The target was a type II toxin-antitoxin system prevent-host-death family antitoxin from Betaproteobacteria.

Target sequence: MRKAQQTRSLVAAWFDFLPPSEMPVAQTIHKTIRATVTELTETIRQGNLLLSMNGEPLLAIAPVRDQVNLLIFNGAEVEARLGPLEGVGRRQRQVAFPSASPVDIARVELVARTSAEVARKQHTHIDHH

Starting minibinder sequence: MSEEERRTIEAMREALKLREELYEIASNYGNYDLYGSVDMSNPEFREKFKRFLELDEEIKKSQ

The predicted pose of the binder on its target:
């Protein structure tokens, strides 16, 4: 209870601290993800809004200068389904949302849904601790 | 608001300010990823990044 309330307060403050050009983009992405995937928990990590499923990082909303990046921790698997994504990491990928452009809601929905579906399948097929 | 909550929010404010400063330094290398190919040989970057991670750990413990 107390940590959950403190985390909600921290997330609210996080949005308030964002530059005005980035905050509406981050809010739209966040609202869209929450509407698309309902079993995510939220924390602030490394200055980003981290979205986790079953205690594992799944997505993060990462404001950068003049854009907001959606980080995808199972990005290689998402890329395999959706086509090329940005990122040079072994598994992590990202999608950039410039602050000067409207947010592509359908793209956020598709990425979030695909990422969650991949994660659910991997969780279901691994019956080990 | 509790003292602990206020302290955590202030730690987050400082961490976000440091992140903006770190991105500014990193942009001189054409890099938008703090954890990617940033040159850790830069002393200013290294010290700010160390402080950023210390604040992140404090914030983590509060959640």
């Amino acid at each position: 209870m107390r940590k959950a309330q403190q985390t909600r307060s921290l997330v609210a403050a996080w949005f308030d601290f964002l530059p005005p050009s980035e905050m509406p983009v981050a809010q739209t992405i966040h609202k869209t993800i929450r509407a698309t995937v309902t079993e995510l928990t939220e924390t602030i990590r490394q200055g980003n809004l981290l979205l986790s499923m079953n205690g594992e990082p799944l997505l993060a909303i990462a404001p950068v200068r003049d854009q907001v990046n959606l980080l995808i921790f199972n990005g290689a698997e998402v890329e395999a389904r959706l086509g090329p994504l940005e990122g040079v990491g072994r598994r992590q990928r990202q999608v950039a949302f410039p602050s000067a452009s409207p947010v592509d809601i359908a793209r956020v929905e598709l990425v979030a849904r695909t990422s969650a579906e991949v994660a659910r399948k991997q969780h279901t097929h691994i019956d080990h601790h | 608001m509790s003292e602990e909550e206020r302290r955590t929010i202030e730690a987050m404010r400082e961490a976000l300010k440091l992140r903006e400063e770190l991105y500014e330094i990193a942009s001189n290398y054409g890099n938008y990823d703090l954890y990617g190919s940033v040159d850790m040989s830069n002393p200013e970057f290294r010290e700010k990044f160390k402080r950023f991670l210390e604040l992140d750990e404090e914030i983590k413990k509060s959640q």

All structures were predicted, and all outcomes were computed from their interfaces rather than measured.

## Step 1: positions 5, 19 and 56

With isoleucine in place of Glu5, aspartate in place of Arg19 and tryptophan in place of Asp56, the binder ranked far lower, and the starting design remained the current lead. The variant could not be placed reliably on the target. All three original residues had made hydrogen bonds: Glu5 to target Ser9, Arg19 to target Gly47 and Asn48, and Asp56 to target Gln46, alongside a salt bridge to target Arg45. Removing these polar groups probably hurt, but no single swap could be blamed.

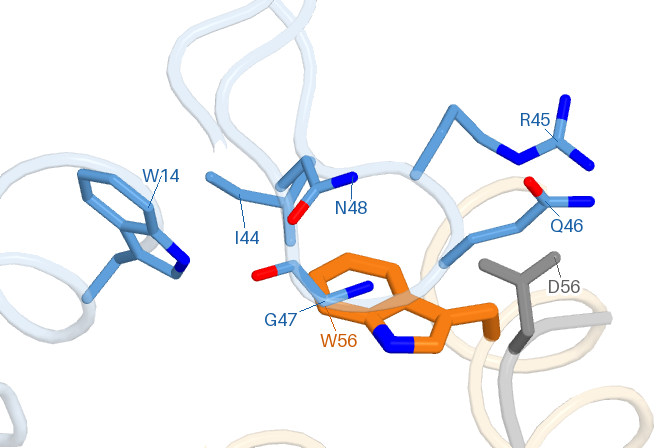
Tryptophan (orange) in place of binder Asp56 (gray), overlaid on the earlier pose near target Arg45 and Gln46 (blue). Throughout, dashed lines are the polar contacts of just the one model drawn; the text follows the consensus of the predictions, so the two can differ.

## Step 2: position 16

Methionine in place of Leu16, in the binder's first helix, left the ranking about level and was not kept. Methionine lost leucine's contact with target Gly47 but still lay against target Trp14 and Phe17, suggesting that either hydrophobic side chain suited these aromatic rings.

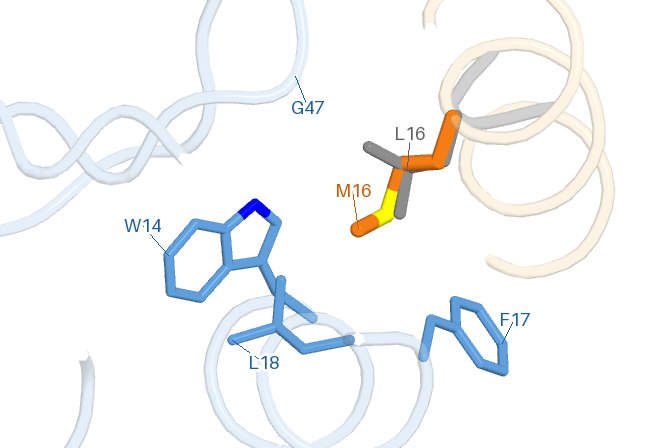
Methionine in place of binder Leu16, with target Trp14, Phe17 and Gly47.

## Step 3: position 35

Glutamate in place of Tyr35, in a binder loop, made little difference by the score and was set aside. Tyrosine had hydrogen-bonded to target Gln46, whereas glutamate only grazed target Gln92. Binder Thr8 also lost its hydrogen bond to target Gln6, so neither bond appeared essential.

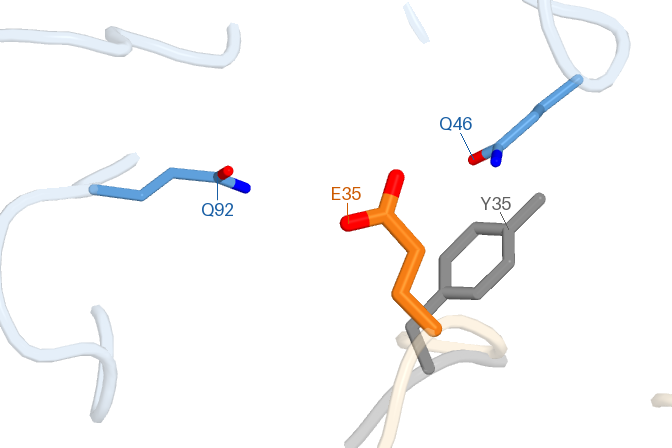
Glutamate in place of binder Tyr35, with target Gln46 and Gln92.

## Step 4: positions 13, 52 and 62

The binder received tyrosine in place of Arg13, serine in place of Phe52 and tryptophan in place of Ser62. The modelled interaction became much weaker, and the swaps were dropped. Tyr13 preserved the contact with target Phe17, but the small Ser52 scarcely reached target Gln46, where phenylalanine had rested. Trp62 pressed against target Gln6, and the pose shifted, costing binder Glu5 and Thr8 contacts with that residue. Lost packing at 52 or added bulk at 62 could have been responsible.

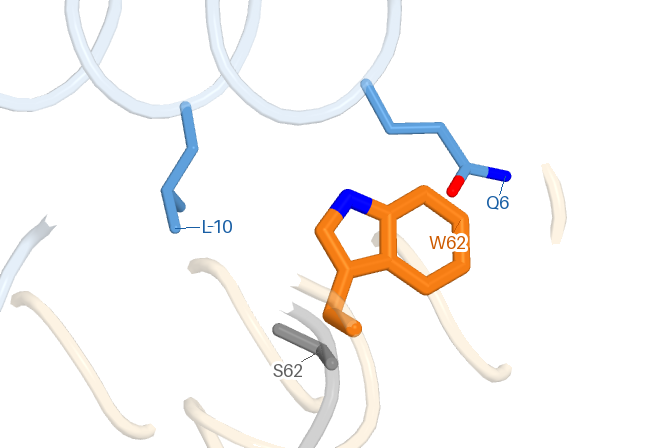
Tryptophan in place of binder Ser62, with target Gln6 and Leu10.

## Step 5: positions 5, 12 and 52

Glutamine in place of Glu5, glutamine in place of Met12 and tyrosine in place of Phe52 gave a binder far inferior by the score, which was discarded. No dependable bound arrangement emerged. Met12 had sat among target Leu10, Ala13, Trp14, Phe17 and Ile44. A polar amide plausibly suited that hydrophobic patch poorly, although this swap was not tested alone.

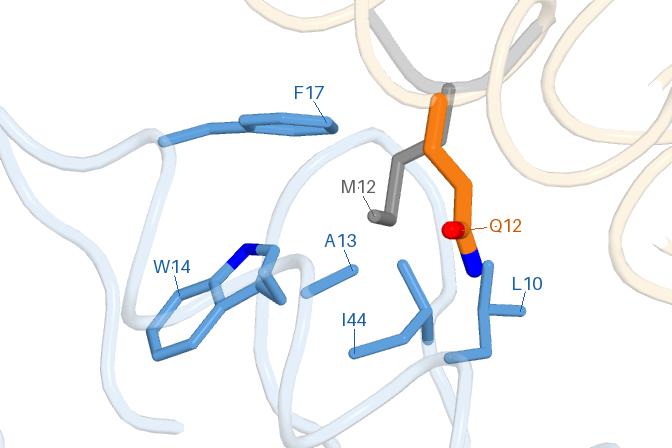
Glutamine in place of binder Met12, overlaid on the earlier pose near target Leu10, Trp14 and Phe17.

## Step 6: position 59

With leucine in place of Ile59, in the binder's third helix, the ranking held steady and the current lead stood. The side chain traded contact with target Ile44 for target Leu10, apparently an even exchange of hydrophobic partners.

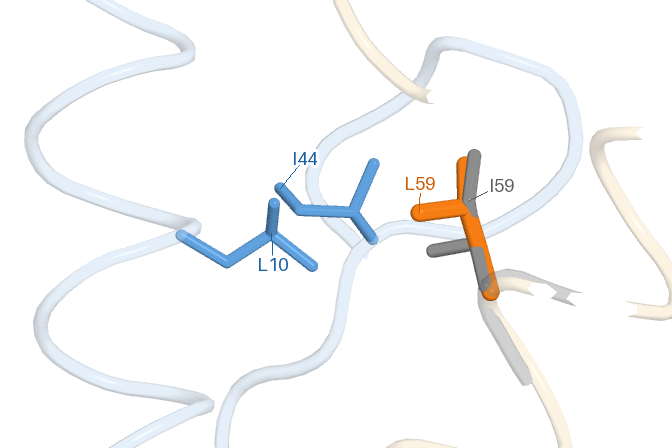
Leucine in place of binder Ile59, with target Leu10 and Ile44.

## Step 7: position 53

Glutamine in place of Leu53, in the binder's third helix, made the modelled interaction stronger, and this variant became the current lead. Leucine had made no consistent contact with the target, whereas glutamine hydrogen-bonded to target Gln46. Binder Tyr35 also gained a bond to the backbone of that residue, and binder Asp56 to its side chain. An amide can both donate and accept hydrogen bonds, and the gain probably came from this fuller polar network.

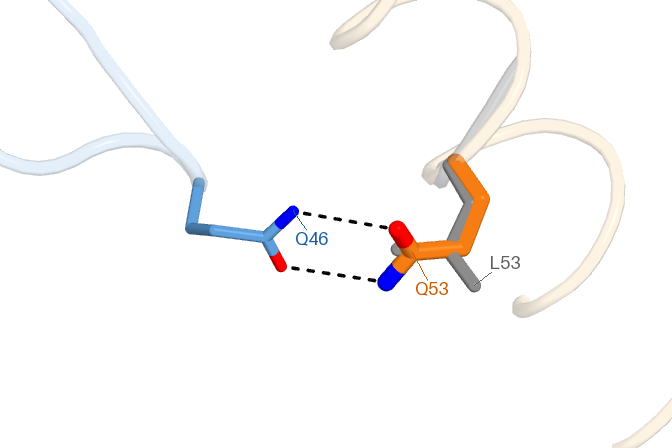
Glutamine in place of binder Leu53, with target Gln46.

## Step 8: position 31

Aspartate in place of Asn31, in a binder loop, ranked alongside the current lead and was not adopted. Neither residue engaged the target consistently, so the added charge had no evident partner. Binder Tyr35 lost its bond to the backbone of target Gln46 at no apparent cost.

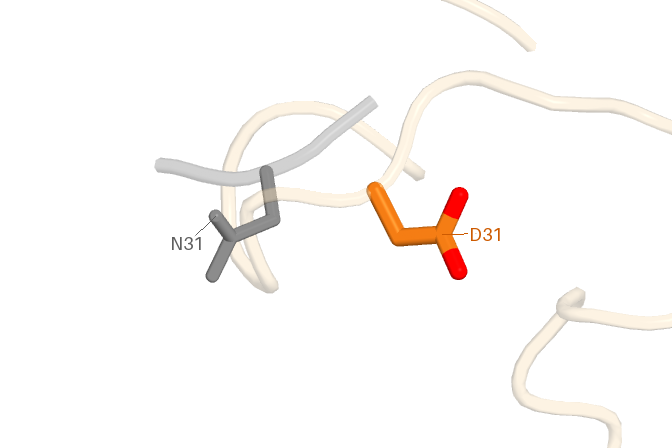
Aspartate in place of binder Asn31, with no target residue near enough to draw.

## Step 9: positions 13, 19 and 52

A binder carrying lysine in place of Arg13, histidine in place of Arg19 and tyrosine in place of Phe52 ranked far lower and was rejected. Lys13 still met target Phe17, and Tyr52 added a hydrogen bond to the backbone of target Gln46, though binder Asp56 lost its bond to that residue's side chain. The shorter His19 gave up arginine's bonds to target Gly47 and Asn48 and only brushed target Gln46 and Pro63. That loss was a likely cause, but was not isolated here.

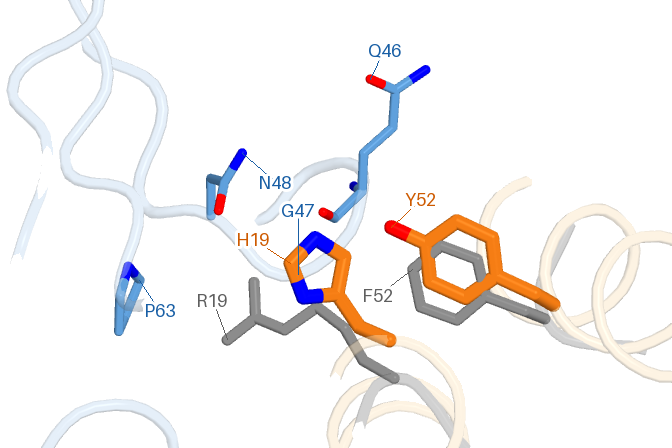
Histidine in place of binder Arg19 and tyrosine in place of binder Phe52, with target Gln46, Gly47, Asn48 and Pro63.

## Step 10: position 62

Alanine in place of Ser62, near the binder's C-terminus, was about equal by the score and was not retained. Both small residues merely skimmed the target around Lys3 and Gln6, suggesting that the hydroxyl contributed little.

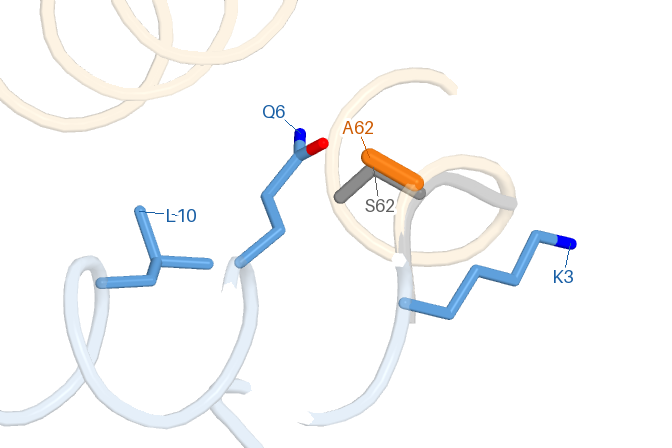
Alanine in place of binder Ser62, with target Lys3, Gln6 and Leu10.

## Step 11: position 19

Leucine in place of binder Arg19 made the modelled interaction much weaker, so arginine stayed. The prediction yielded no trustworthy placement of the variant. Leucine lacks the reach and the hydrogen-bond donors with which arginine had engaged target Asn48 and the backbone of target Gly47. This single swap suggested a need for both properties, consistent with the variants carrying aspartate or histidine here.

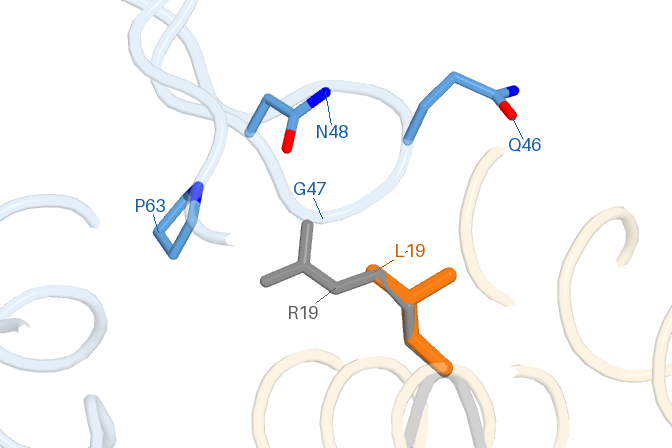
Leucine in place of binder Arg19, overlaid on the earlier pose near target Gly47 and Asn48.

## Step 12: positions 9, 56 and 62

Valine in place of Ile9, tryptophan in place of Asp56 and arginine in place of Ser62 left the binder far inferior by the score, and none was kept. Val9 retained contact with target Ala13 and Phe17, and Arg62 stayed peripheral. Trp56 lay across target Ile44, Gln46 and Gly47, without aspartate's salt bridge to target Arg45 or its hydrogen bonds to Gln46. Binder Met12, Leu16 and Arg19 also lost some packing, possibly because the bulky ring crowded them.

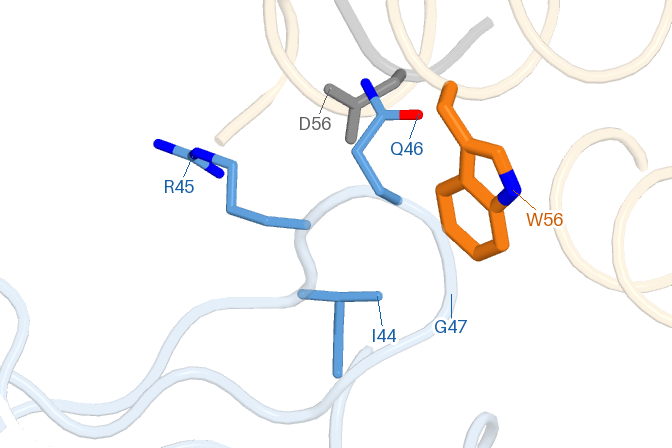
Tryptophan in place of binder Asp56, with target Ile44, Arg45, Gln46 and Gly47.

## Step 13: positions 16, 23 and 32

With methionine in place of Leu16, leucine in place of Tyr23 and glutamate in place of Tyr32, the binder ranked higher, and all three swaps passed into the current lead. Met16 kept leucine's contacts with target Trp14, Phe17 and Gly47. Further along the first helix, Leu23 rested on target Val64, as tyrosine had, and also on target Arg65. Loop residue Glu32 lightly touched target Val64 and Gln67, whereas tyrosine had made no lasting contact. Binder Arg19 gained packing against target Pro63 but lost its bond to target Gly47, so that particular bond appeared dispensable. Because Met16 alone had been neutral earlier, the gain may have involved position 23 or 32, but neither was isolated.

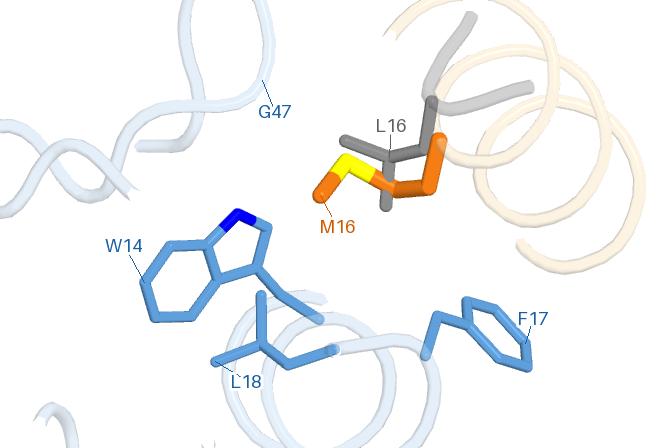
Methionine in place of binder Leu16, with target Trp14, Phe17 and Gly47.

## Step 14: positions 12, 31 and 62

The binder took leucine in place of Met12, serine in place of Asn31 and alanine in place of Ser62. The modelled interaction was essentially unchanged, and the current lead stood. Leu12 stayed in the hydrophobic patch, gaining target Ala13 and losing target Ile44. Positions 31 and 62 still made little or no contact, which probably explained their tolerance.

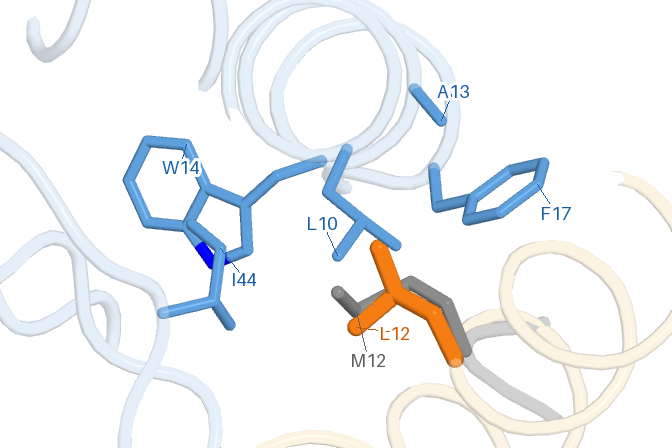
Leucine in place of binder Met12, with target Leu10, Ala13, Trp14, Phe17 and Ile44.

## Step 15: position 60

Arginine in place of Lys60, in the binder's third helix, produced a comparable ranking and was not carried forward. Both residues lay against target Arg45 and held a positive charge near it, so any repulsion presumably persisted.

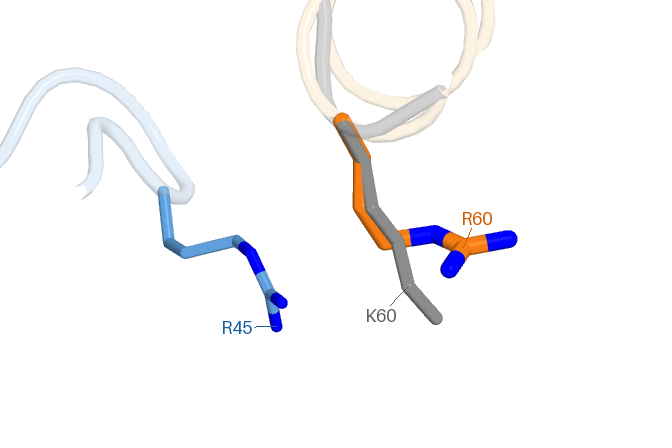
Arginine in place of binder Lys60, with target Arg45.

## Step 16: position 35

Histidine in place of binder Tyr35 was neither superior nor inferior by the score, and tyrosine remained. Histidine lost the hydrogen bond to target Gln46 and found no regular partner. As with glutamate earlier, this loop contact seemed to matter little.

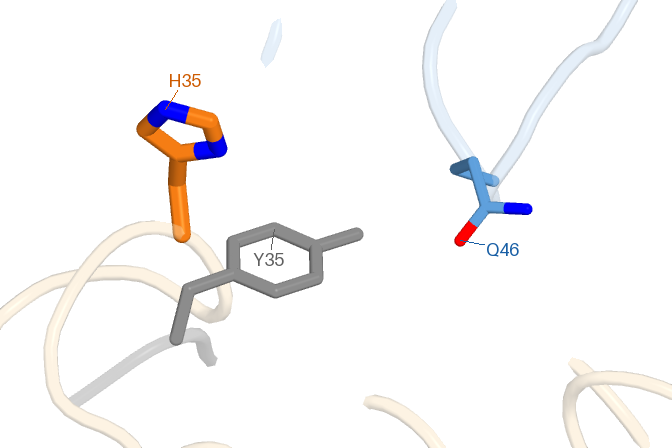
Histidine in place of binder Tyr35, with target Gln46.

## Step 17: positions 5, 9 and 12

Aspartate in place of Glu5, methionine in place of Ile9 and tyrosine in place of Met12, all in the binder's first helix, made the modelled interaction weaker and were dropped. Asp5 exchanged a hydrogen bond to target Ser9 for a salt bridge to target Arg2. Met9 moved from target Ala13 and Phe17 to target Ser9 and Leu10, while Tyr12 covered the hydrophobic patch. Elsewhere, binder Met16 lost contact with target Trp14, and binder Asp56 lost a bond to target Gln46. The reshaped side chains may have unsettled the fit, though their effects could not be separated.

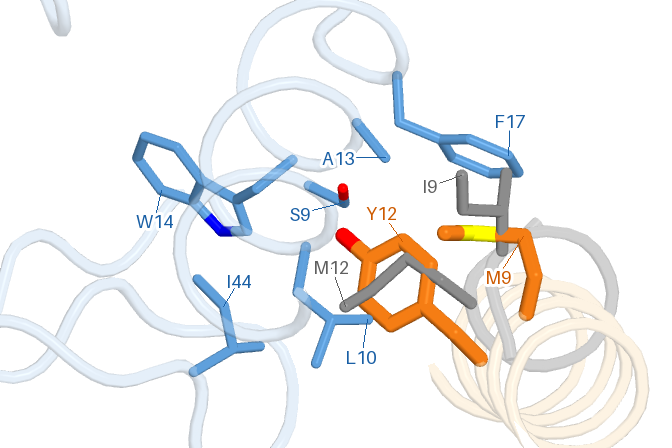
Tyrosine in place of binder Met12 and methionine in place of binder Ile9, with target Ser9, Leu10, Trp14 and Phe17.

## Step 18: position 12

Leucine in place of binder Met12, now alone, ranked about level with the current lead and did not replace it. Leucine again traded target Ile44 for Ala13 while keeping target Leu10, Trp14 and Phe17. The patch appeared to accept either medium-sized nonpolar residue.

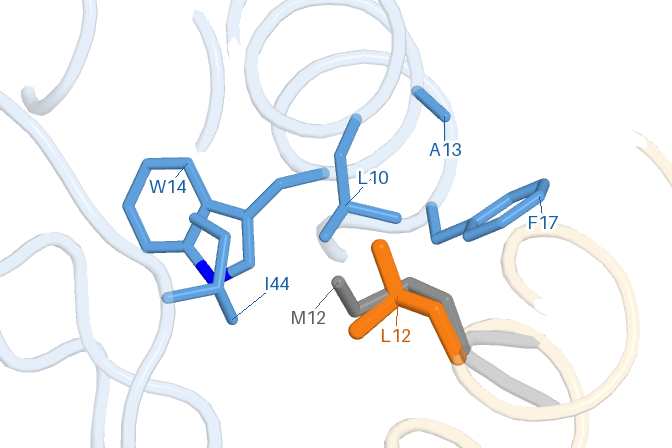
Leucine in place of binder Met12, with target Leu10, Ala13, Trp14, Phe17 and Ile44.

## Step 19: position 56

Tryptophan in place of binder Asp56, as a single swap, ranked far lower and was rejected. The ring again covered target Ile44, Gln46 and Gly47 at the expense of the salt bridge to target Arg45 and the hydrogen bonds to Gln46. Added bulk apparently could not substitute for that polar pairing, which may also have contributed to the losses in steps 1 and 12.

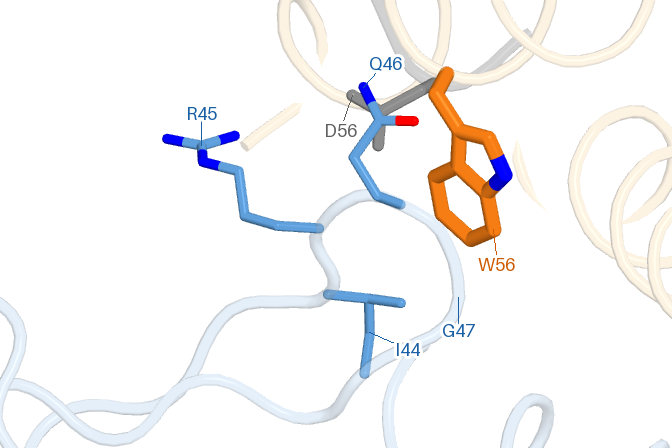
Tryptophan in place of binder Asp56, with target Ile44, Arg45, Gln46 and Gly47.

## Final design and target preferences

The best design came from step 13 and ranked far higher than the start. It carried methionine in place of Leu16, leucine in place of Tyr23, glutamate in place of Tyr32 and glutamine in place of Leu53, and its interface was predicted with confidence.

Final sequence: MSEEERRTIEAMREAMKLREELLEIASNYGNEDLYGSVDMSNPEFREKFKRFQELDEEIKKSQ

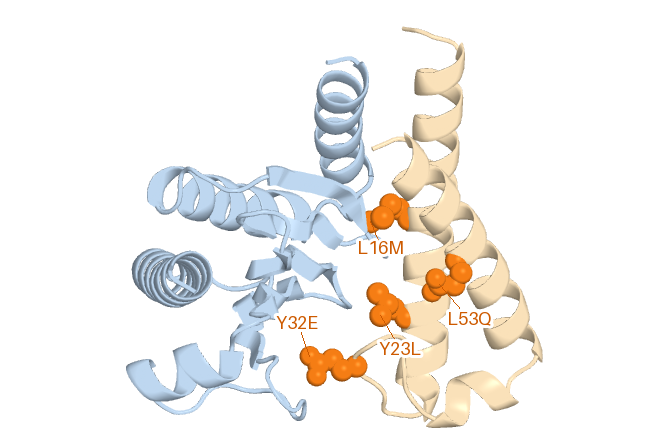
The final complex, with the target in pale blue, the binder in pale orange and the side chains changed from the start as orange spheres.

The predictions favored a binder that combined hydrophobic packing with polar anchors. On the first helix, Ile9 and either methionine or leucine at 12 and 16 covered the target patch around Leu10, Trp14 and Phe17. The clearest preferences were for arginine at binder position 19, reaching target Asn48 and nearby backbone groups, and aspartate at 56, pairing with target Arg45 and Gln46. Binder Gln53 strengthened the modelled interaction, probably through hydrogen bonds around target Gln46. Binder Leu23 and Glu32, near target Val64, were favored as part of a combined change.

Binder positions 31, 35, 59 and 60 tolerated the swaps tried, as 62 did alanine. The predictions argued most directly against leucine at 19 and tryptophan at 56. Less certainly, since the evidence came from combined swaps, they also disfavored aspartate or histidine at 19, glutamine or tyrosine at 12, replacement of Phe52 and large residues at 62.